Biochemist: Which surface of the target does this antibody Fv cover?

Structural biologist: A patch of loops, short helices and strands on a lipocalin-like protein from Bacteroidota, mixing acidic and aromatic side chains. All structures and outcomes here are computed, and no affinity is measured.

Biochemist: The target is: MKILPFVLVLFLFVSCHSKNDITGNWMMHQVLQSGQDVTADHNPHGDRYIIFKADSTFESGGQPFGKNTGKYSYNATEGTLFLDSDTGPEDNSHWKVTLTKDTMHWQGYGSDWADAFEIINVRE

The starting Fv is: VH: EVQLVQSGAEVKKPGESLRISCKGSGYTFTFSWITWVRQMPGKGLEWMGRIQLYDSETNYSPSFQGHVTISADKSISTAYLQWSSLKASDTAMYYCARGIVFDPFYLLYWGQGTLVTVSS VL: DIQMTQSPSSLSASVGDRVTITCRASQSIGIYLNWYQQKPGKAPKLLIYAVSKLQSGVPSRFSGSGSGTDFTLTISSLQPEDFATYYCQQSKTYLRWTFGQGTKVEIK

Backbone model:
Amino acid sequence: MKILPFVLVLFLFVSCHSKNDITGNWMMHQVLQSGQDVTADHNPHGDRYIIFKADSTFESGGQPFGKNTGKYSYNATEGTLFLDSDTGPEDNSHWKVTLTKDTMHWQGYGSDWADAFEIINVRE
Amino acid sequence: EVQLVQSGAEVKKPGESLRISCKGSGYTFTFSWITWVRQMPGKGLEWMGRIQLYDSETNYSPSFQGHVTISADKSISTAYLQWSSLKASDTAMYYCARGIVFDPFYLLYWGQGTLVTVSS
Amino acid sequence: DIQMTQSPSSLSASVGDRVTITCRASQSIGIYLNWYQQKPGKAPKLLIYAVSKLQSGVPSRFSGSGSGTDFTLTISSLQPEDFATYYCQQSKTYLRWTFGQGTKVEIK
């Protein structure tokens, strides 16, 4: 007579994000403009977001500002991000990006409105 | 090319209704907000209010609250400024304008203006 | 409401002159100060946003400065095309903006 041992199998699920992959949902954690923390003015409700999709499109939104969509180009080797906005070319922006698994630091650089901005986005 | 094109000049009498328009083109209209600005003859600029087109949320200056209505028809990319009963003091140039979406603390694009004349 | 007071209300200057226009807010507005130019019969045009940031296409002779409640627009060398009225505007909150009363710049 064989006694069958009970084997308890624990499945560990690990979420893995590539260091070169900005796709997903990001929440605006902090905004600096010319060194001044302006987070309360840009994200007064704590709900401002950006979503990067695998098809190279983005969506951003949150109160009090309007929703925005467009296309993006991200070069992980250079750490550069270009947002091509559906609201017109003056809404376009160029960012130097430092990416960790759950945090993205943006510094504007392209002689557009973004030049004065630093943004900390956190993965949702 | 991003443009805001306003309806033509209006000549009206006190007590008449009026709706003037601001049509956006060259961009996804529903992702912006539209601001209305009054300029009385020989006077400065006055912020009247704005509409956020994504959710139709409006805000008015206290000077204009209850006197005008700001609205939009998203299907034709058009914002409106409307009076139910005009007064002679409504004689002015009216501009529509918008900022950029990501940093909306200034007015970048302006319509050409609509002159409204209200006289008895 | 935040009151915006410009000084002077008007001025006359010669081509090549340095022109300074001041704007005072009734309370601190941080960086939320913009400048617009309006020529007769035309819509306003954005010159400067966030106190000192020059809008694309605006000549470098225009500059903005200031902090807190006191702000300045400077034209370093006045040109004939700079004949216009200039407005400051606060945008401290998205709910309630106000303009200064304007400064008319006339060329001698």
């Amino acid at each position: 007579m064989k006694i069958l041992p009970f084997v308890l199998v624990l499945f560990l699920f690990v979420s893995c994000h590539s260091k070169n992959d900005i796709t997903g949902n990001w929440m605006m954690h902090q905004v600096l403009q010319s060194g001044q923390d302006v987070t309360a003015d840009h994200n007064p409700h704590g709900d401002r977001y950006i979503i990067f999709k695998a098809d190279s499109t983005f969506e951003s939104g949150g109160q009090p500002f309007g929703k925005n969509t467009g296309k993006y180009s991200y070069n992980a080797t250079e750490g550069t991000l270009f947002l091509d906005s559906d609201t017109g070319p003056e809404d376009n922006s160029h960012w130097k990006v430092t990416l960790t698994k759950d945090t993205m630091h943006w510094q504007g650089y392209g002689s557009d409105w973004a030049d004065a901005f630093e943004i900390i986005n956190v993965r949702e | 090319e991003v443009q805001l094109v306003q309806s033509g000049a209006e000549v009206k009498k006190p007590g008449e209704s009026l709706r003037i328009s601001c049509k956006g083109s060259g961009y996804t209209f529903t992702f912006s907000w539209i601001t209305w600005v009054r300029q009385m003859p020989g006077k400065g600029l006055e912020w009247m209010g704005r509409i956020q087109l994504y959710d139709s949320e409006t805000n008015y200056s206290p000077s204009f609250q209850g006197h005008v209505t700001i609205s939009a028809d998203k299907s034709i990319s058009t914002a409106y400024l409307q009076w139910s009963s005009l007064k002679a003091s409504d004689t002015a140039m009216y501009y529509c304008a918008r900022g950029i979406v990501f940093d909306p603390f200034y007015l970048l694009y302006w319509g050409q203006g609509t002159l409204v004349t209200v006289s008895s | 409401d935040i009151q915006m007071t410009q000084s002077p209300s008007s001025l006359s200057a010669s081509v090549g002159d340095r022109v300074t226009i001041t704007c005072r807010a009734s309370q601190s507005i941080g960086i939320y100060l913009n400048w617009y130019q309006q020529k007769p019969g035309k819509a306003p045009k954005l010159l400067i946003y966030a106190v000192s940031k020059l809008q694309s296409g605006v000549p470098s002779r225009f500059s903005g400065s200031g902090s807190g409640t006191d702000f300045t627009l400077t034209i370093s060398s006045l040109q004939p095309e700079d004949f216009a009225t200039y407005y400051c505007q606060q945008s401290k909150t998205y709910l309630r903006w106000t303009f200064g009363q304007g400064t008319k710049v006339e060329i001698k």

Numbering is sequential along each chain. HC and LC mark heavy- and light-chain residues; unmarked ones are the target's. Each step is compared with the parent, the best design so far. What does HC p.Tyr109Asp/LC p.Ser56Tyr do?

Structural biologist: Predicted affinity is much lower. HC Tyr109 in CDR-H3 rests against Glu90, which LC Ser56 grazes. An aspartate might repel that glutamate, but the variant's pose is too uncertain to tell.

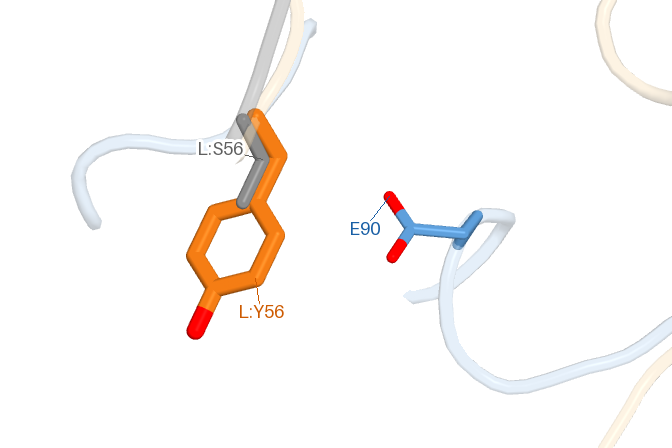
LC p.Ser56Tyr near Glu90, overlaid on the parent's pose, with the old side chain gray, the new orange and target residues blue. Dashes in these pictures mark polar contacts in a single prediction; the text follows the consensus of the predictions, so the two can differ.

Biochemist: And HC p.Phe31Tyr/p.Phe102Tyr/p.Pro104Gly/LC p.Tyr49Ala?

Structural biologist: Predicted affinity is about the same. HC Tyr102 hydrogen-bonds to Ser60 and the Arg48 backbone but leaves Met28 and Ile119. HC Tyr31 loses Asn68 and Thr87, HC Gly104 only brushes Phe65, and LC Ala49 gives up Trp113. Gains may offset losses.

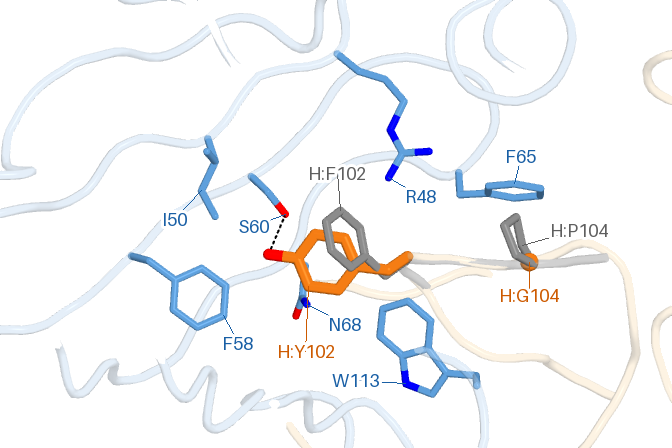
HC p.Phe102Tyr/p.Pro104Gly with Arg48, Ser60, Phe65 and Trp113.

Biochemist: What about HC p.Pro104Ala/p.Phe105Leu/p.Tyr109Phe/LC p.Tyr49Pro?

Structural biologist: This gives lower predicted affinity. HC Ala104 and HC Phe109 keep their partners, but LC Pro49 loses Trp113. HC Phe105 spans Asp41, His42 and Phe65, whereas the smaller leucine reaches only Phe65.

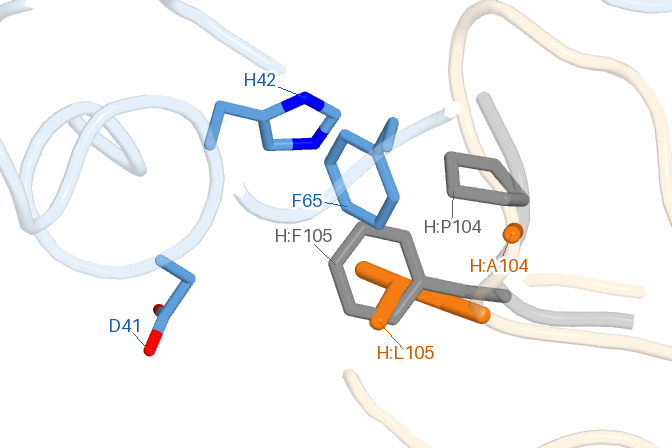
HC p.Pro104Ala/p.Phe105Leu with Asp41, His42 and Phe65.

Biochemist: HC p.Phe31Met/LC p.Tyr49Asp?

Structural biologist: Predicted affinity hardly moves. HC Met31 keeps Lys67 and Thr69 while losing Asn68 and Thr87, and LC Asp49, in the framework, leaves Trp113. Neither ring seems essential.

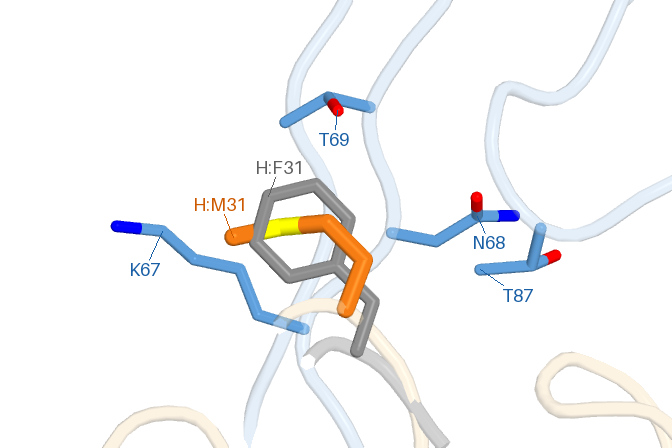
HC p.Phe31Met with Lys67, Asn68, Thr69 and Thr87.

Biochemist: How does HC p.Thr28Lys/p.Phe31Gln/p.Trp33Leu/p.Glu57Tyr fare?

Structural biologist: Predicted affinity is higher, and this becomes the parent. In CDR-H1, HC Lys28 keeps threonine's backbone pairing with Asp86 and adds a salt bridge. HC Gln31 hydrogen-bonds to Thr69, which phenylalanine could only lean against. HC positions 33 and 57 make little contact before or after. The polar pairings plausibly help, though no swap is isolated.

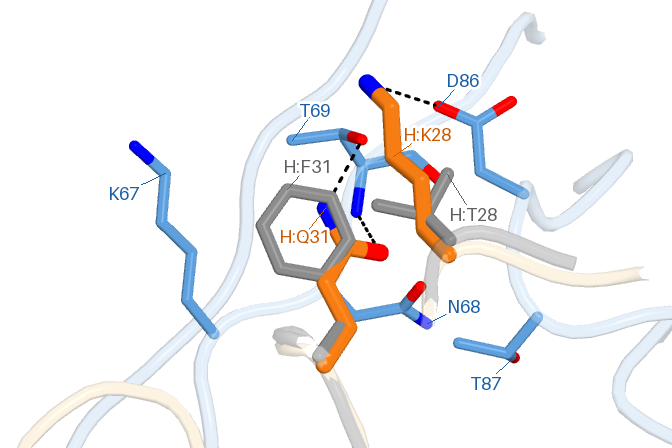
HC p.Thr28Lys/p.Phe31Gln with Lys67, Thr69 and Asp86.

Biochemist: Next, HC p.Tyr27Leu/p.Asp103His/LC p.Gly30Pro/p.Lys53Arg?

Structural biologist: The predicted affinity is far lower. HC Tyr27 lies against Thr87; leucine only skims it, and neighbouring HC Lys28 loses its backbone bond to Asp86. HC His103 and LC Arg53 keep their partners, and LC Pro30 settles against Gln36. A loosened CDR-H1 may be responsible.

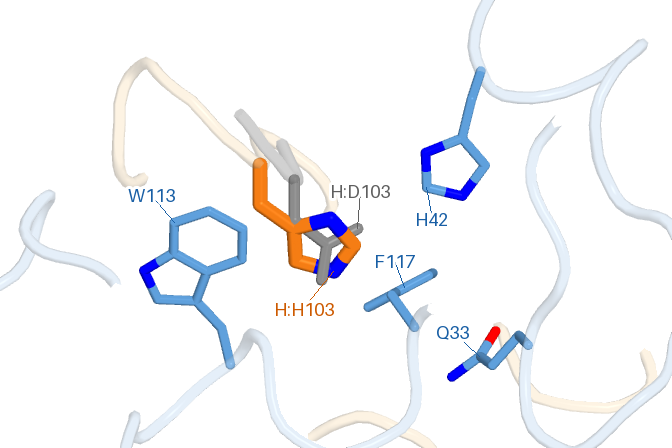
HC p.Asp103His with His42, Trp113 and Phe117.

Biochemist: And HC p.Tyr54Asp/LC p.Lys53Arg?

Structural biologist: Higher predicted affinity, so both swaps carry forward. In CDR-H2, HC Asp54 replaces a ring lying against Lys67 with a hydrogen bond to its backbone, and a negative charge should suit that neighbour. In CDR-L2, LC Arg53 trades lysine's salt bridge with Asp115 for contact with Ala116. Either swap could contribute.

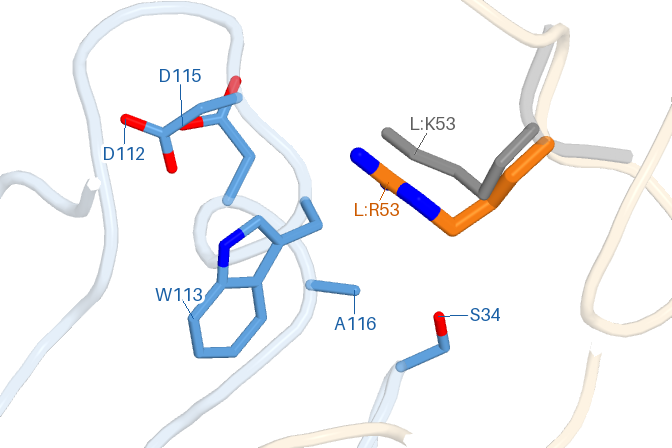
LC p.Lys53Arg with Asp112, Asp115 and Ala116.

Biochemist: What happens with HC p.Arg98Tyr/p.Val101Tyr?

Structural biologist: Predicted affinity stays level. HC Tyr98 retains the bond to the Thr87 backbone but cannot form arginine's salt bridge with Asp91. HC Tyr101 reaches beyond valine to Ser60 and Phe65 and bonds to the Gly61 and Gly66 backbones, perhaps compensating.

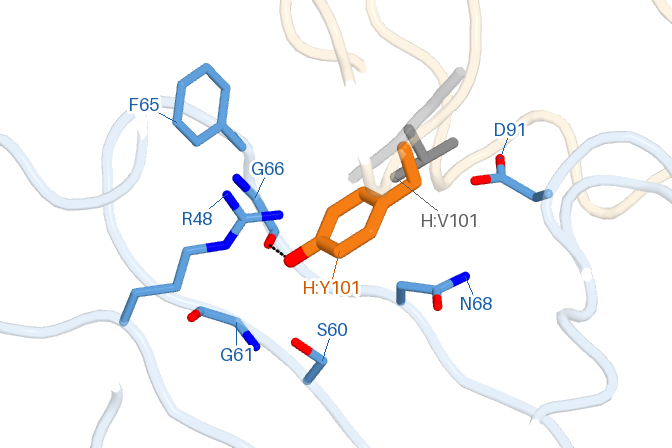
HC p.Val101Tyr with Ser60, Gly61, Phe65, Gly66 and Asp91.

Biochemist: HC p.Tyr27His/p.Phe105Leu?

Structural biologist: Much lower predicted affinity results. HC His27 still meets Thr87 and adds Gly88, but HC Arg98 loses its bond to the Thr87 backbone. HC Leu105 again misses Asp41 and His42. Both sites may prefer the larger ring.

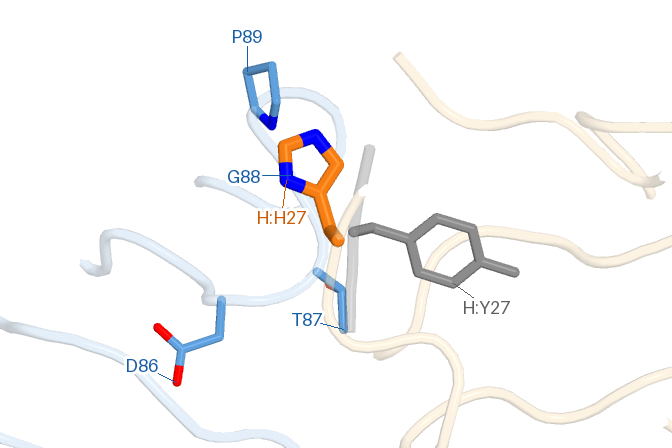
HC p.Tyr27His with Asp86, Thr87 and Gly88.

Biochemist: What about HC p.Tyr106Leu/LC p.Tyr49Trp?

Structural biologist: Here predicted affinity is far lower. Both tyrosines only graze Trp113 in this parent. HC Leu106 loses touch, while LC Trp49 presses against Trp113 and Phe117. Meanwhile HC Ile100 leaves Glu90 and Asp91, suggesting that CDR-H3 is displaced.

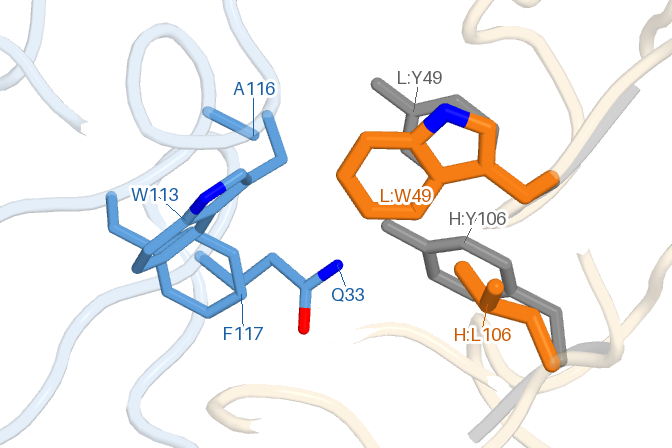
HC p.Tyr106Leu/LC p.Tyr49Trp with Trp113 and Phe117.

Biochemist: And HC p.Tyr27Asn/p.Tyr106Arg?

Structural biologist: Predicted affinity is well below the parent's, a large drop. HC Asn27 abandons Thr87, as does HC Arg98's hydrogen bond. HC Arg106 skims Trp113 just as tyrosine does, so contacts do not reveal its role, though HC Ile100 again leaves Glu90.

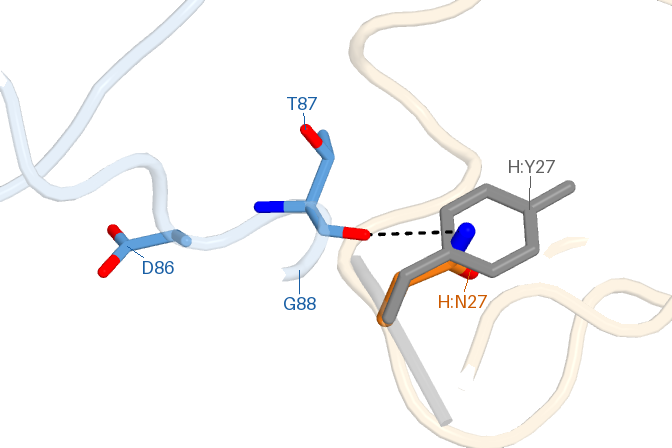
HC p.Tyr27Asn with Asp86, Thr87 and Gly88.

Biochemist: How about HC p.Lys28Glu/LC p.Tyr32Asn/p.Lys92His/p.Tyr94Trp?

Structural biologist: There is no real change in predicted affinity. HC Glu28 keeps the backbone pairing with Asp86 despite the charge reversal, so lysine's charge seems dispensable. LC Asn32 loses tyrosine's hydrogen bond to Asp41, LC His92 stays marginal, and LC Trp94 covers Pro64 and Phe65 as tyrosine does.

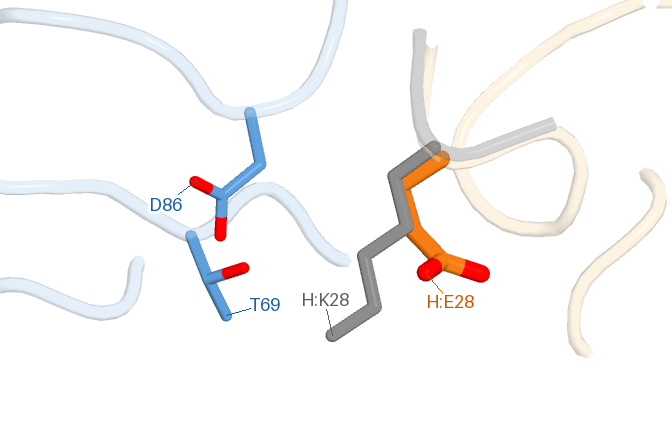
HC p.Lys28Glu with Thr69 and Asp86.

Biochemist: HC p.Gln31Asn/p.Gln52Asn?

Structural biologist: Predicted affinity comes out higher, making this the parent. HC Asn31 hydrogen-bonds to Thr69 and Thr87, where glutamine bonds to Asn68 and Thr69. HC Asn52 exchanges contact with Gly66 for a bond to the Phe65 backbone. HC Leu33 now meets Gly66, and HC Asp54 forms a salt bridge with Lys67. Shorter amides may let this loop sit closer.

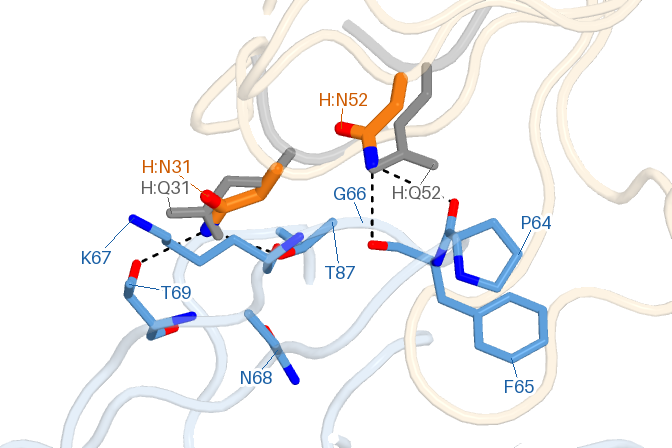
HC p.Gln31Asn/p.Gln52Asn with Phe65, Gly66, Thr69 and Thr87.

Biochemist: What does HC p.Asn52Leu/LC p.Tyr94Trp give?

Structural biologist: Similar predicted affinity. HC Leu52 cannot bond to the Phe65 backbone and rests on Gly66 instead, so that bond looks optional. LC Trp94 in CDR-L3 keeps Pro64 and trades Pro44 for Phe65.

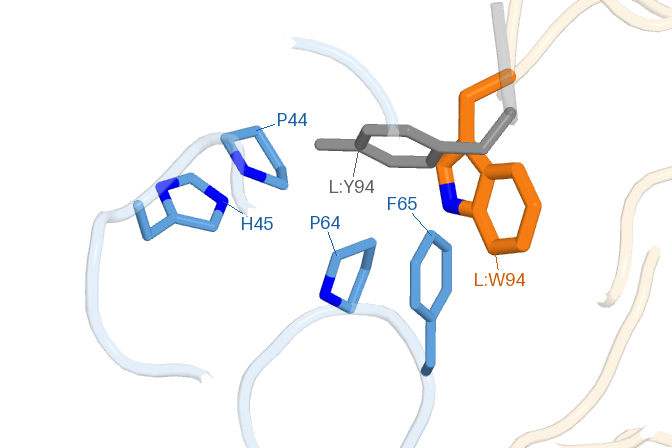
LC p.Tyr94Trp with Pro44, Pro64 and Phe65.

Biochemist: And HC p.Asn31Lys/p.Ile100Leu/p.Pro104Ile/LC p.Tyr32Ser?

Structural biologist: That leaves predicted affinity much lower. HC Lys31 loses the Thr87 hydrogen bond and contact with Lys67, possibly through charge repulsion. HC Leu100 loses Asp91, LC Ser32 drops the bond to Asp41, and HC Ile104 keeps Phe65. The effects cannot be separated.

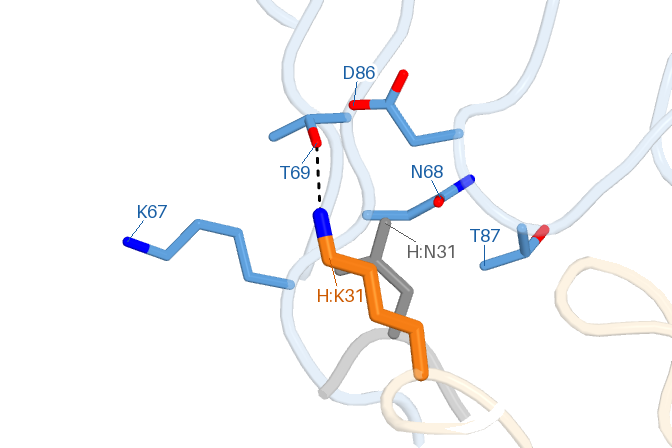
HC p.Asn31Lys with Lys67, Thr69 and Thr87.

Biochemist: What about HC p.Tyr27Lys/p.Phe105Leu?

Structural biologist: Predicted affinity is far lower. HC Lys27 shifts from Thr87 to Asp86, and the HC Lys28 backbone bond and HC Asn31 bond to Thr87 disappear. HC Leu105 only brushes His42 and Phe65. Losing either ring could loosen the fit.

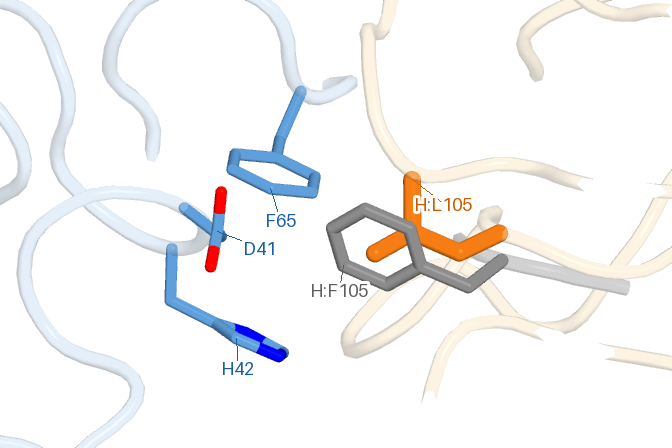
HC p.Phe105Leu with Asp41, His42 and Phe65.

Biochemist: Which design is best overall?

Structural biologist: The one carrying HC p.Thr28Lys/p.Phe31Asn/p.Trp33Leu/p.Gln52Asn/p.Tyr54Asp/p.Glu57Tyr/LC p.Lys53Arg. Its predicted affinity is much higher than the start's, and its modelled interface is confident.

Its sequence is: VH: EVQLVQSGAEVKKPGESLRISCKGSGYKFTNSLITWVRQMPGKGLEWMGRINLDDSYTNYSPSFQGHVTISADKSISTAYLQWSSLKASDTAMYYCARGIVFDPFYLLYWGQGTLVTVSS VL: DIQMTQSPSSLSASVGDRVTITCRASQSIGIYLNWYQQKPGKAPKLLIYAVSRLQSGVPSRFSGSGSGTDFTLTISSLQPEDFATYYCQQSKTYLRWTFGQGTKVEIK

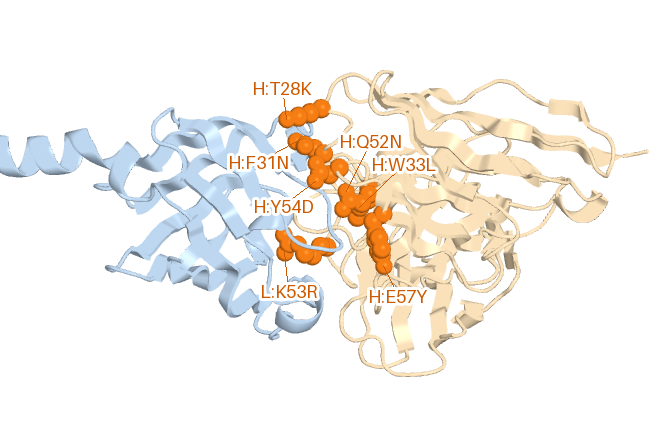
The final complex, target pale blue and binder pale orange, with side chains that differ from the start as orange spheres.

Biochemist: So what does this target want?

Structural biologist: The predictions favor an intact CDR-H3 core: HC Phe102 among Met28, Trp95, Trp113, Phe117 and Ile119, aromatic HC Phe105 across Asp41, His42 and Phe65, and HC Arg98, Ile100 and Tyr109 facing Glu90 and Asp91. Beside it, they favor HC Tyr27 on Thr87, backbone pairing from HC position 28 to Asp86, a short amide at HC position 31 between Thr69 and Thr87, and an acid at HC position 54 beside Lys67. HC position 52 and LC position 94 appear more tolerant.

They disfavor replacing HC Tyr27, Phe105, Tyr106 or Tyr109. Every such variant has lower predicted affinity, although none of those swaps appears alone.